The site on this target, an Immunity protein 63 domain-containing protein from Neisseriaceae, poses a problem of mixed chemistry. Acidic side chains such as D27, D48 and E96 lie among loops with polar backbone groups and helices bearing nonpolar residues such as I92, V93 and I132. A binder has to cover this surface while replacing the hydrogen bonds that its polar groups would otherwise make with water. All structures and binding effects described here are computed predictions, and none has been measured.

Target sequence: MIDINKFKKNGISDSEIQDVLSIKPEDFTIIKLISPCIIHDEIVIGYDCTYPIIVKLEGIFIHEEHNYRFVNSNTMSFLNCLAKYSEYCSNIVNYENNDELFILKIVKNYIEEMKNYDPKAFSNAQCYWAIIAQQMIDGNL

The starting design is an 86-residue minibinder: RRRRRRKVGIDRYVKILLRELLDDLEERRDELSDEELDEILEDFFEFVSEMVDDSGVRNPKRRRKIKEEARRHLKRMARLIKEAIQ

Predicted structure:
Amino acid sequence: MIDINKFKKNGISDSEIQDVLSIKPEDFTIIKLISPCIIHDEIVIGYDCTYPIIVKLEGIFIHEEHNYRFVNSNTMSFLNCLAKYSEYCSNIVNYENNDELFILKIVKNYIEEMKNYDPKAFSNAQCYWAIIAQQMIDGNL
Amino acid sequence: RRRRRRKVGIDRYVKILLRELLDDLEERRDELSDEELDEILEDFFEFVSEMVDDSGVRNPKRRRKIKEEARRHLKRMARLIKEAIQ
């Protein structure tokens, strides 16, 4: 059972704590959500392969080796972007026989929906979702 | 104009396989010695390396980058699983 006082010690608002505690384990395409837990004084809510996704006062970050990369402004924005990306992954394979300009338009529409959930998540090229968005445009993801 | 077909990319596919491997290893960690774990991880890297080489990605720097990312995750898996067994 997660001690809610450890969440408050990290400065996280009551509203954000409720959103974090609502997370259920679930496998998405690139991210595995877990029941939230504290690991080395960090609130971990999931993993991108081996890199933990953590909740901080400043937002949602991914801990990649020796640095933290910004993911989303808050937990609900993260969950919304993740769900939309998963929808993209499921649907984009249905268009593989379409011309490239049509596919690109569809890809950009998914990216715009994700931006609408959290514009800050795309505020510079080094943000987690901005990197993924460029890979979607390039045809890599 | 058209250089690559749009489909699930090798980067994404490699990450899916790595995640599946991690789940399998965590489930089996009480059954594995450190040597068995290292052997599985090395065999998996060889498998992924061949897959990347066969993937149609023509740029050798990009193939190397995908393999390097996979290797980093595999090393991290080894640390996480060995620490849990301790």
């Amino acid at each position: 059972m997660i001690d809610i006082n450890k969440f408050k010690k990290n400065g996280i608002s009551d509203s954000e704590i409720q959103d974090v505690l609502s997370i259920k384990p679930e496998d998405f395409t690139i991210i595995k959500l877990i029941s939230p837990c504290i690991i080395h004084d960090e609130i971990v809510i999931g993993y991108d392969c081996t890199y933990p996704i953590i909740v901080k006062l400043e937002g949602i970050f991914i801990h990649e080796e020796h640095n933290y990369r910004f993911v989303n402004s808050n937990t609900m924005s993260f969950l919304n972007c993740l769900a939309k990306y998963s929808e993209y992954c499921s649907n984009i394979v249905n268009y593989e026989n379409n011309d490239e300009l049509f596919i690109l338009k569809i890809v950009k529409n998914y990216i715009e929906e994700m931006k609408n959930y959290d514009p800050k998540a795309f505020s510079n090229a080094q943000c987690y979702w901005a990197i993924i968005a460029q890979q979607m445009i390039d045809g890599n993801l | 104009r058209r250089r690559r077909r749009r489909k699930v990319g090798i980067d994404r596919y490699v990450k899916i396989l790595l995640r599946e491997l991690l789940d399998d290893l965590e489930e089996r960690r009480d059954e594995l010695s450190d040597e068995e774990l290292d052997e599985i991880l090395e065999d998996f890297f060889e498998f992924v390396s061949e897959m990347v080489d066969d993937s149609g990605v023509r740029n050798p720097k990009r193939r190397r980058k995908i393999k390097e990312e996979a290797r980093r995750h595999l090393k991290r898996m080894a640390r996480l699983i060995k620490e849990a067994i301790q």

At the outset, the binder's helix 2 meets the target mainly around F28, T29, K32, D48 and C49, while its helix 4 rests against C49, T50 and Y51. Each mutant is built from, and compared with, the best design so far, called the template. Edits always refer to the binder.

K7A, in helix 1, gives a large predicted gain. The lysine only grazes target E96, whereas the alanine packs against target V93 and hydrogen-bonds through its backbone to Y88. The binder shifts, so that its R3 forms a salt bridge with target E96 and its V8 meets C89, although its R12 leaves T29. The benefit may come from this reseating of helix 1 more than from the methyl group itself. The mutant becomes the template.

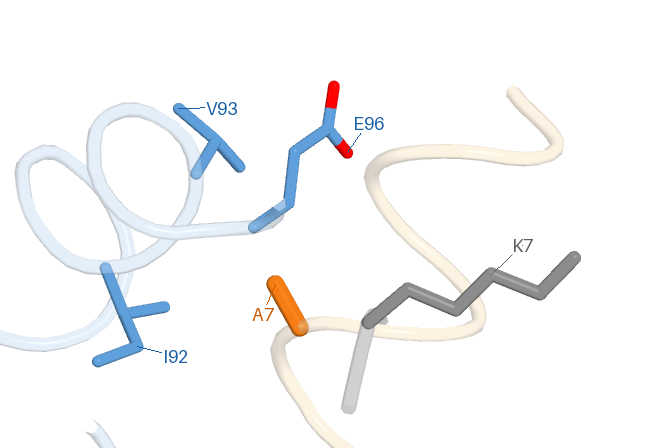
K7A near target I92, V93 and E96, with the old side chain in gray, the new one in orange and target residues in blue. Each close-up shows one of several predicted models, with close polar atoms joined by dashes; the description keeps to bonds found in a majority of the models.

With V8G, also in helix 1, predicted affinity falls. The valine packs on target C89, while glycine makes only marginal contact with G139, N140 and L141. The pose moves again, and despite some new packing, binder R3 loses target E96 and binder I10 loses its backbone hydrogen bond to N140. Glycine removes nonpolar surface and loosens helices, and either effect could contribute. V8 is kept.

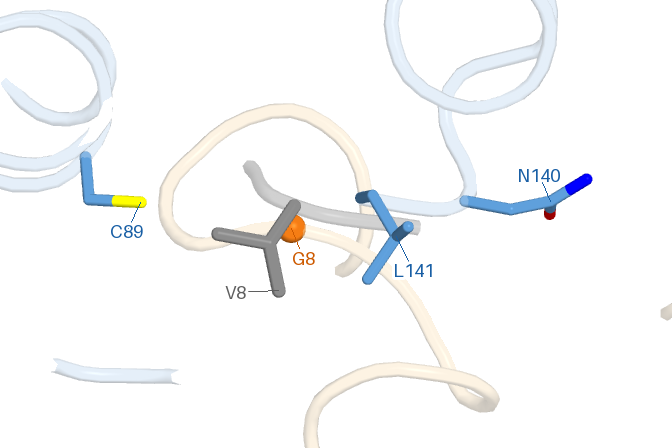
V8G with target C89, N140 and L141.

The helix 4 edit R62H makes a poorer predicted binder. Arginine hydrogen-bonds to the backbone of G139 and L141, at the end of the target chain, but histidine just brushes Q135. The bond from binder I10 to target N140 also disappears. Histidine can donate hydrogen bonds, but it is probably too short to reach the same acceptors. The template is unchanged.

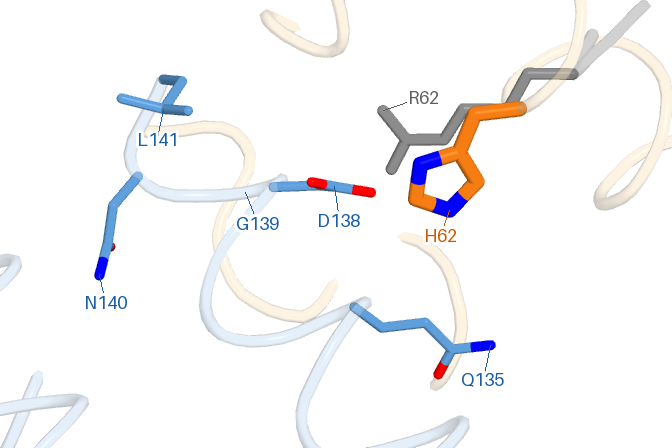
R62H beside target Q135 and the segment from D138 to L141.

Combining R19Y in helix 2 with M77L in helix 4 causes a large predicted loss, and no reliable complex is modelled. In the template, R19 forms a salt bridge with target D27 and a hydrogen bond to the F28 backbone, while M77 packs on T50. Tyrosine cannot supply the charge, and branched leucine may fit differently from methionine, but the two effects cannot be separated. Neither edit is retained.

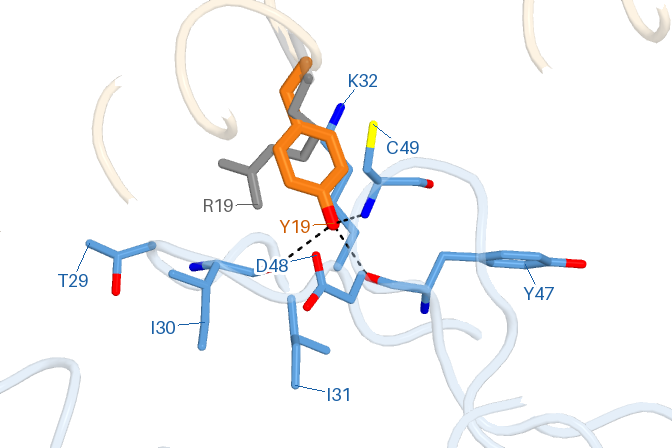
R19Y with target T29 to K32 and Y47 to C49.

Predicted binding is also much weaker for K15A with H73V, whose placement on the target is uncertain. Binder K15, in helix 2, ordinarily pairs with target D48. Binder H73, in helix 4, packs along C49, T50 and Y51 and hydrogen-bonds to T50. Neither replacement has a polar side chain, so the mutant plausibly gives up too much along this stretch, though either edit could dominate. Both are dropped.

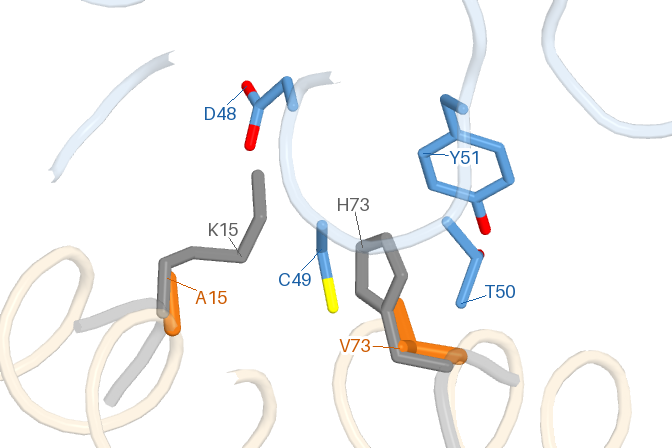
H73V and K15A around target D48, C49, T50 and Y51.

D11T, in helix 2, lowers predicted affinity sharply. Aspartate packs against target Q135, and threonine scarcely reaches it. The binder moves, gaining contacts with target C89 and I30 through R12 and K15, but losing the packing of R3 and V8 and the bond from I10 to target N140. This suggests that D11 helps position the surrounding segment, and it stays.

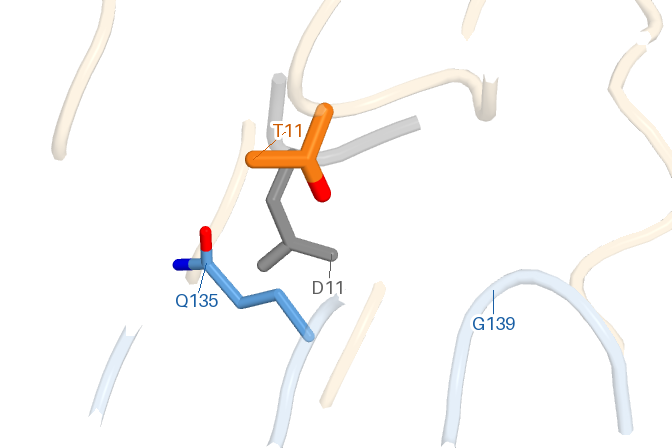
D11T next to target Q135 and G139.

R12M, at the next position in helix 2, yields a better predicted binder. Arginine packs on target I30 and forms a salt bridge with D48. Methionine gives up the salt bridge, keeps I30 and adds I132. An uncharged chain seems better suited to lying between these isoleucines, particularly as target D48 already has a partner in binder K15. R12M enters the template.

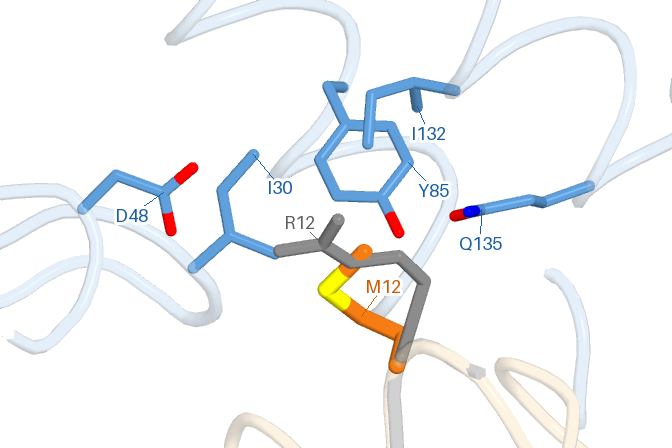
R12M among target I30, D48, Y85, I132 and Q135.

For D11G, the predicted loss is large. The packing on target Q135 vanishes and glycine finds no lasting replacement. Binder R6 gains contact with target N140, while binder R19 loses its salt bridge with D27. Since threonine also fares badly here, glycine's flexibility is unlikely to be the whole explanation, and the shape or charge of aspartate probably matters. The edit is discarded.

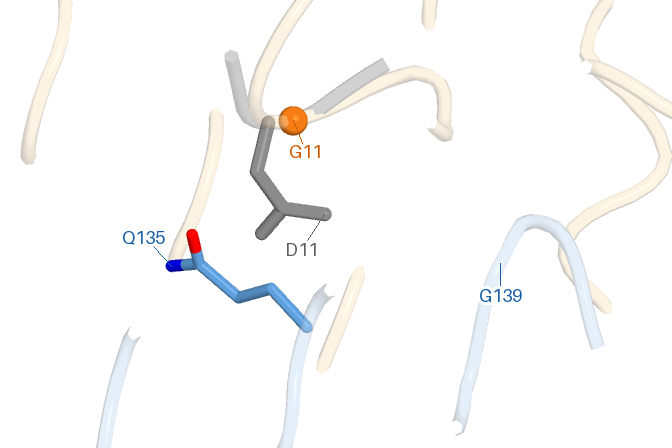
D11G with target Q135 and G139.

R62L is a far poorer predicted binder than the template. The hydrogen bonds to the backbone of target G139 and L141 give way to a glancing contact with N140. Leucine has no side-chain donor, so those backbone groups presumably go without a partner from this position. R62 remains.

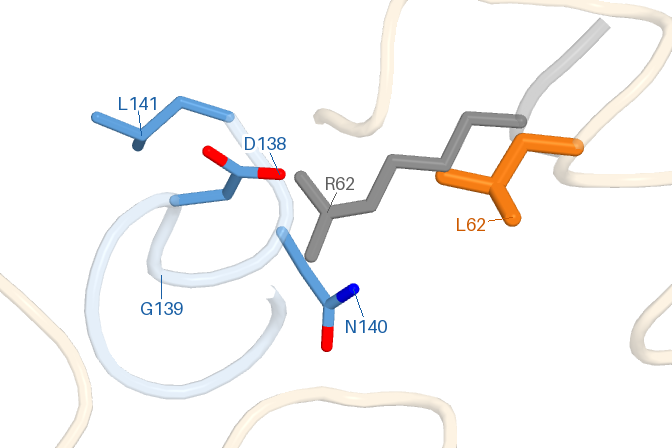
R62L beside target D138, G139, N140 and L141.

Predicted affinity rises when R4L in helix 1 is paired with M12I in helix 2. R4 has no persistent target contact, whereas leucine packs on V93. Isoleucine at position 12 keeps target I132 and exchanges I30 for Q135. Binder R3 also engages target V93 and binder R6 bonds to N98, although the salt bridge from R19 to D27 is lost. Both edits put branched nonpolar groups against target helices, and the gain cannot be assigned to either alone. Both are carried forward.

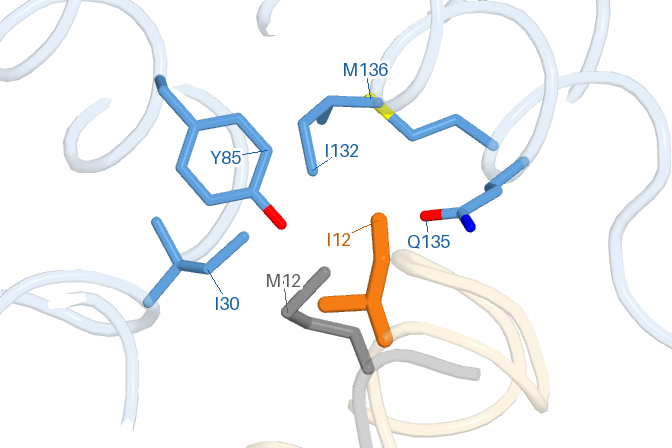
M12I among target I30, Y85, I132, Q135 and M136.

R6K in helix 1, together with D23N in helix 2, leaves predicted binding about the same. Lysine lacks the arginine's hydrogen bond and packing with target N98, and asparagine lacks the aspartate's salt bridge with K32. Meanwhile, binder R19 recovers its salt bridge with target D27. The lost contacts may be worth little, or the recovered one may offset them. The template keeps R6 and D23.

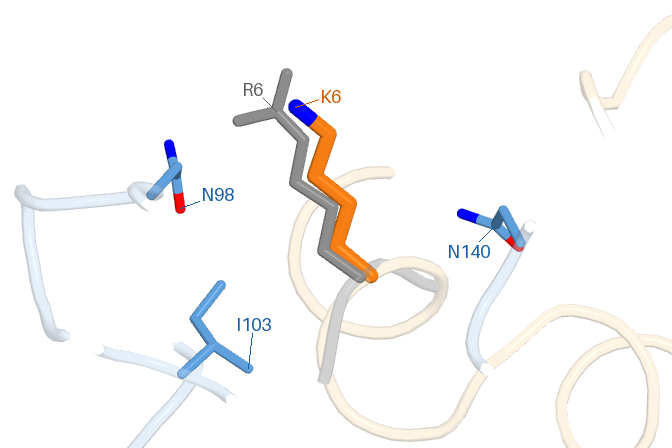
R6K near target N98, I103 and N140.

The mutant carrying R19K and H73T shows stronger predicted binding. In helix 2, lysine preserves the hydrogen bond to the target's F28 backbone and adds a salt bridge with D27 and packing on T29 and I30. In helix 4, threonine covers less than histidine, but it retains target C49 and hydrogen-bonds to Y51 in place of T50. Helix 1 also adjusts: A7 takes up packing on target V93 as R3 and L4 relinquish it, and R6 trades N98 for a backbone bond to N140. Unlike the earlier substitutions at 19 and 73, these preserve positive charge and a polar side chain, respectively, which may be why they suit the site. Their separate contributions are unknown, and both join the template.

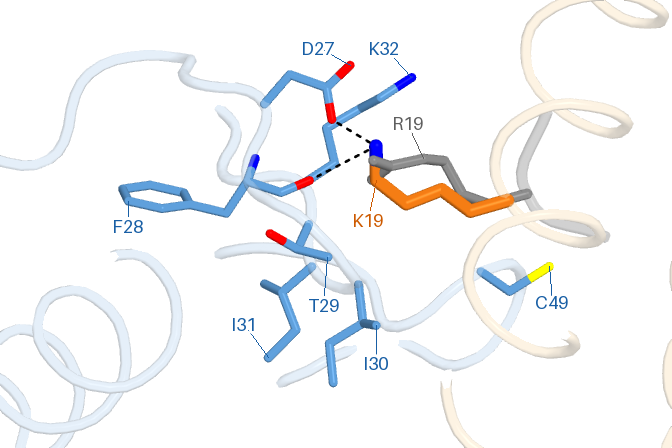
R19K with target D27 to K32 and C49.

A7K restores the original lysine and produces essentially no change in predicted affinity. Like alanine, it packs on target I92 and V93, and it adds hydrogen bonds to N98 and the backbones of Y95 and N97, while binder R3 loses its packing on E96. The earlier benefit of alanine therefore appears to depend on context, since this template accommodates either residue. A7 is kept.

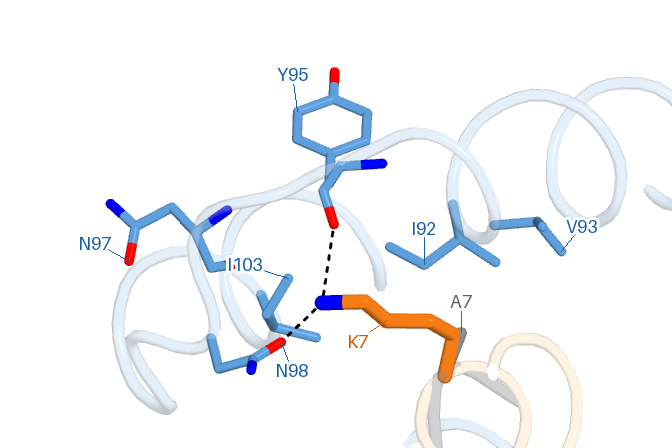
A7K with target I92, V93, Y95, N97 and N98.

A large predicted loss follows I12Y with T73H. Isoleucine packs on target Q135 and M136, while tyrosine leaves M136 and spreads across I30, Y128, I132 and Q135. Histidine regains its former contacts with target C49, T50 and Y51. Binder A7 moves from target V93 to Y88, and the backbone of binder I10 loses its bonds to G139 and N140. Histidine was compatible with earlier templates, so the bulky ring at 12 is a plausible cause, but the pair does not isolate it. Neither edit is adopted.

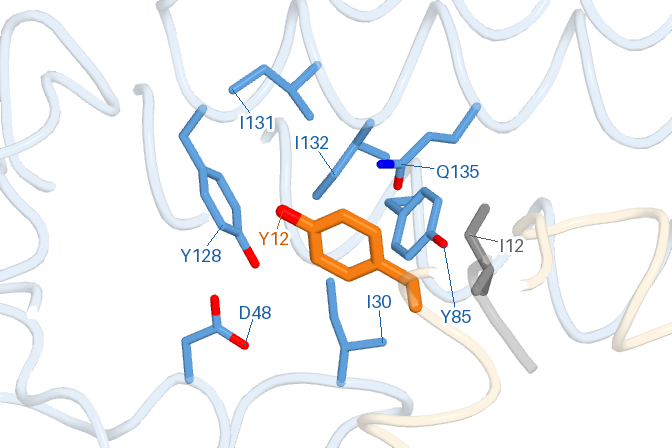
I12Y among target I30, Y85, Y128, I132 and Q135.

I12K with I16E makes a much poorer predicted binder, for which no dependable pose emerges. These helix 2 isoleucines pack on target Q135 and M136 and on T29, respectively. Charges at such packing positions are probably costly to strip of water, although arginine was earlier accommodated at 12 and the share of each edit is unknown. Both isoleucines stay.

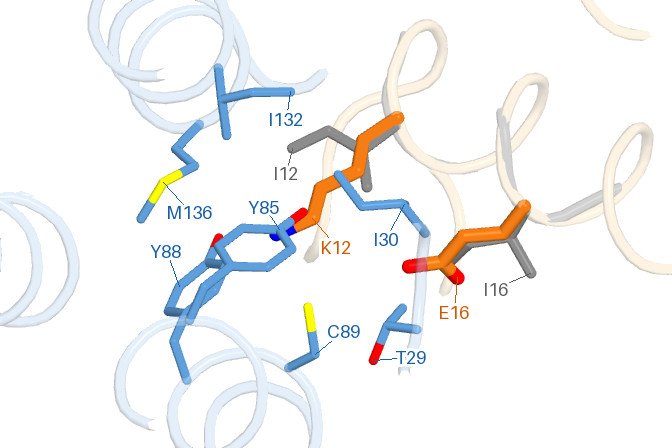
I12K and I16E laid onto the template's pose, near target T29, I30, Y85, I132 and M136.

Applied to the present template, R62H again weakens predicted binding. Histidine barely reaches target D138 and makes none of the arginine's bonds to G139 and L141. The backbone bonds from binder R6 and I10 to the target's G139 and N140 segment go as well, suggesting that R62 holds this loop in place for other partners. The arginine is retained.

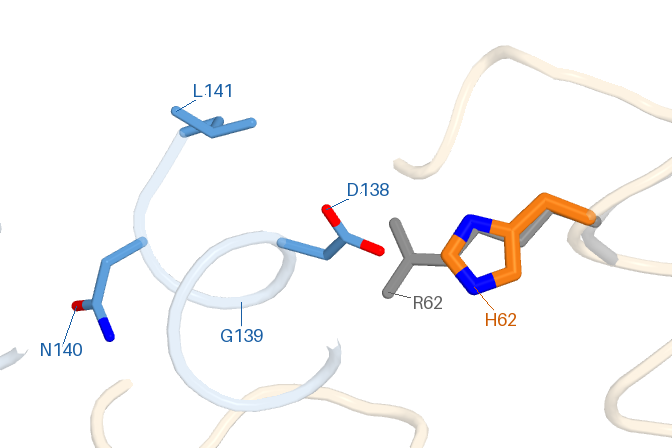
R62H with target D138, G139, N140 and L141.

With R62L on the same template, predicted affinity falls steeply. Leucine keeps no stable target contact in place of the bonds to G139 and L141, and binder R6 and I10 lose the same backbone bonds. The contacts do not explain why it fares worse than histidine, though its wholly nonpolar side chain may be less suited to this polar setting. The template stands.

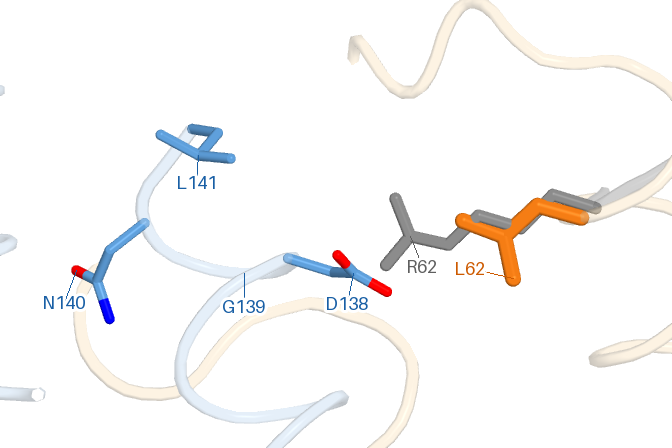
R62L near the target segment from D138 to L141.

L18K with L22R, both in helix 2, brings a large predicted loss and leaves the binding pose unresolved. In the template, L18 lightly contacts target C49 and L22 packs on C49 and T50. The edits may put charge where nonpolar cover is needed, or they may disturb the binder's own helix packing. Neither is kept.

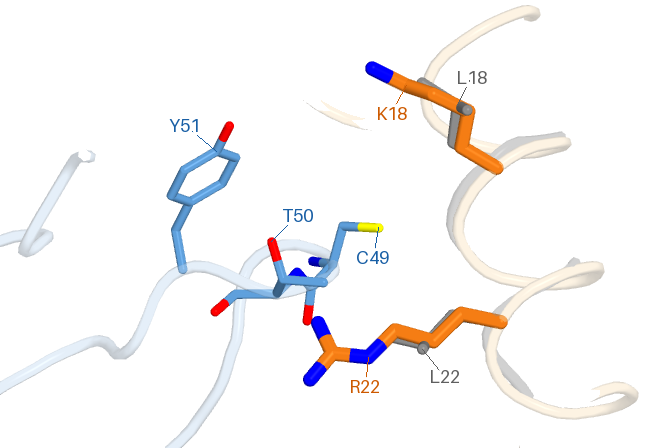
L22R and L18K laid onto the template's pose, beside target C49, T50 and Y51.

The best design overall carries R4L, K7A, R12I, R19K and H73T. It is a far better predicted binder than the start, and its interface is modelled with confidence.

Final sequence: RRRLRRAVGIDIYVKILLKELLDDLEERRDELSDEELDEILEDFFEFVSEMVDDSGVRNPKRRRKIKEEARRTLKRMARLIKEAIQ

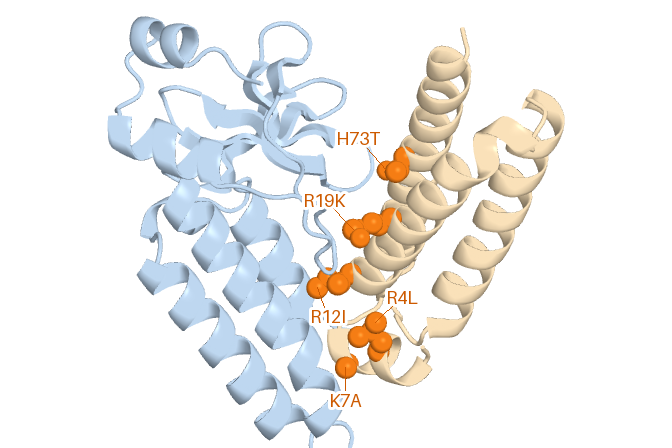
The whole final complex, with the target in pale blue, the binder in pale orange and side chains that differ from the start as orange spheres.

The predictions favor a binder that holds the end of the target chain, G139 to L141, with a long hydrogen-bond donor at position 62 and backbone bonds from positions 6 and 10. Single edits support arginine at 62 over histidine or leucine, aspartate at 11 against target Q135 over threonine or glycine, and valine at 8 over glycine. Position 12 prefers a medium-sized nonpolar side chain facing the target's I132 to M136 helix. Position 7 packs on target I92 and V93 and, in the later template, accepts alanine or lysine.

On the less direct evidence of paired edits, the predictions also favor positive charges at 15 and 19 for target D48 and D27, a small polar residue at 73 beside C49 and Y51, and nonpolar side chains at 16, 18, 22 and 77 against T29, C49 and T50. They argue against putting charge into these packing positions, placing an aromatic ring at 12 or 19, or accepting extra local contact at the expense of the backbone bonds to target G139 and N140.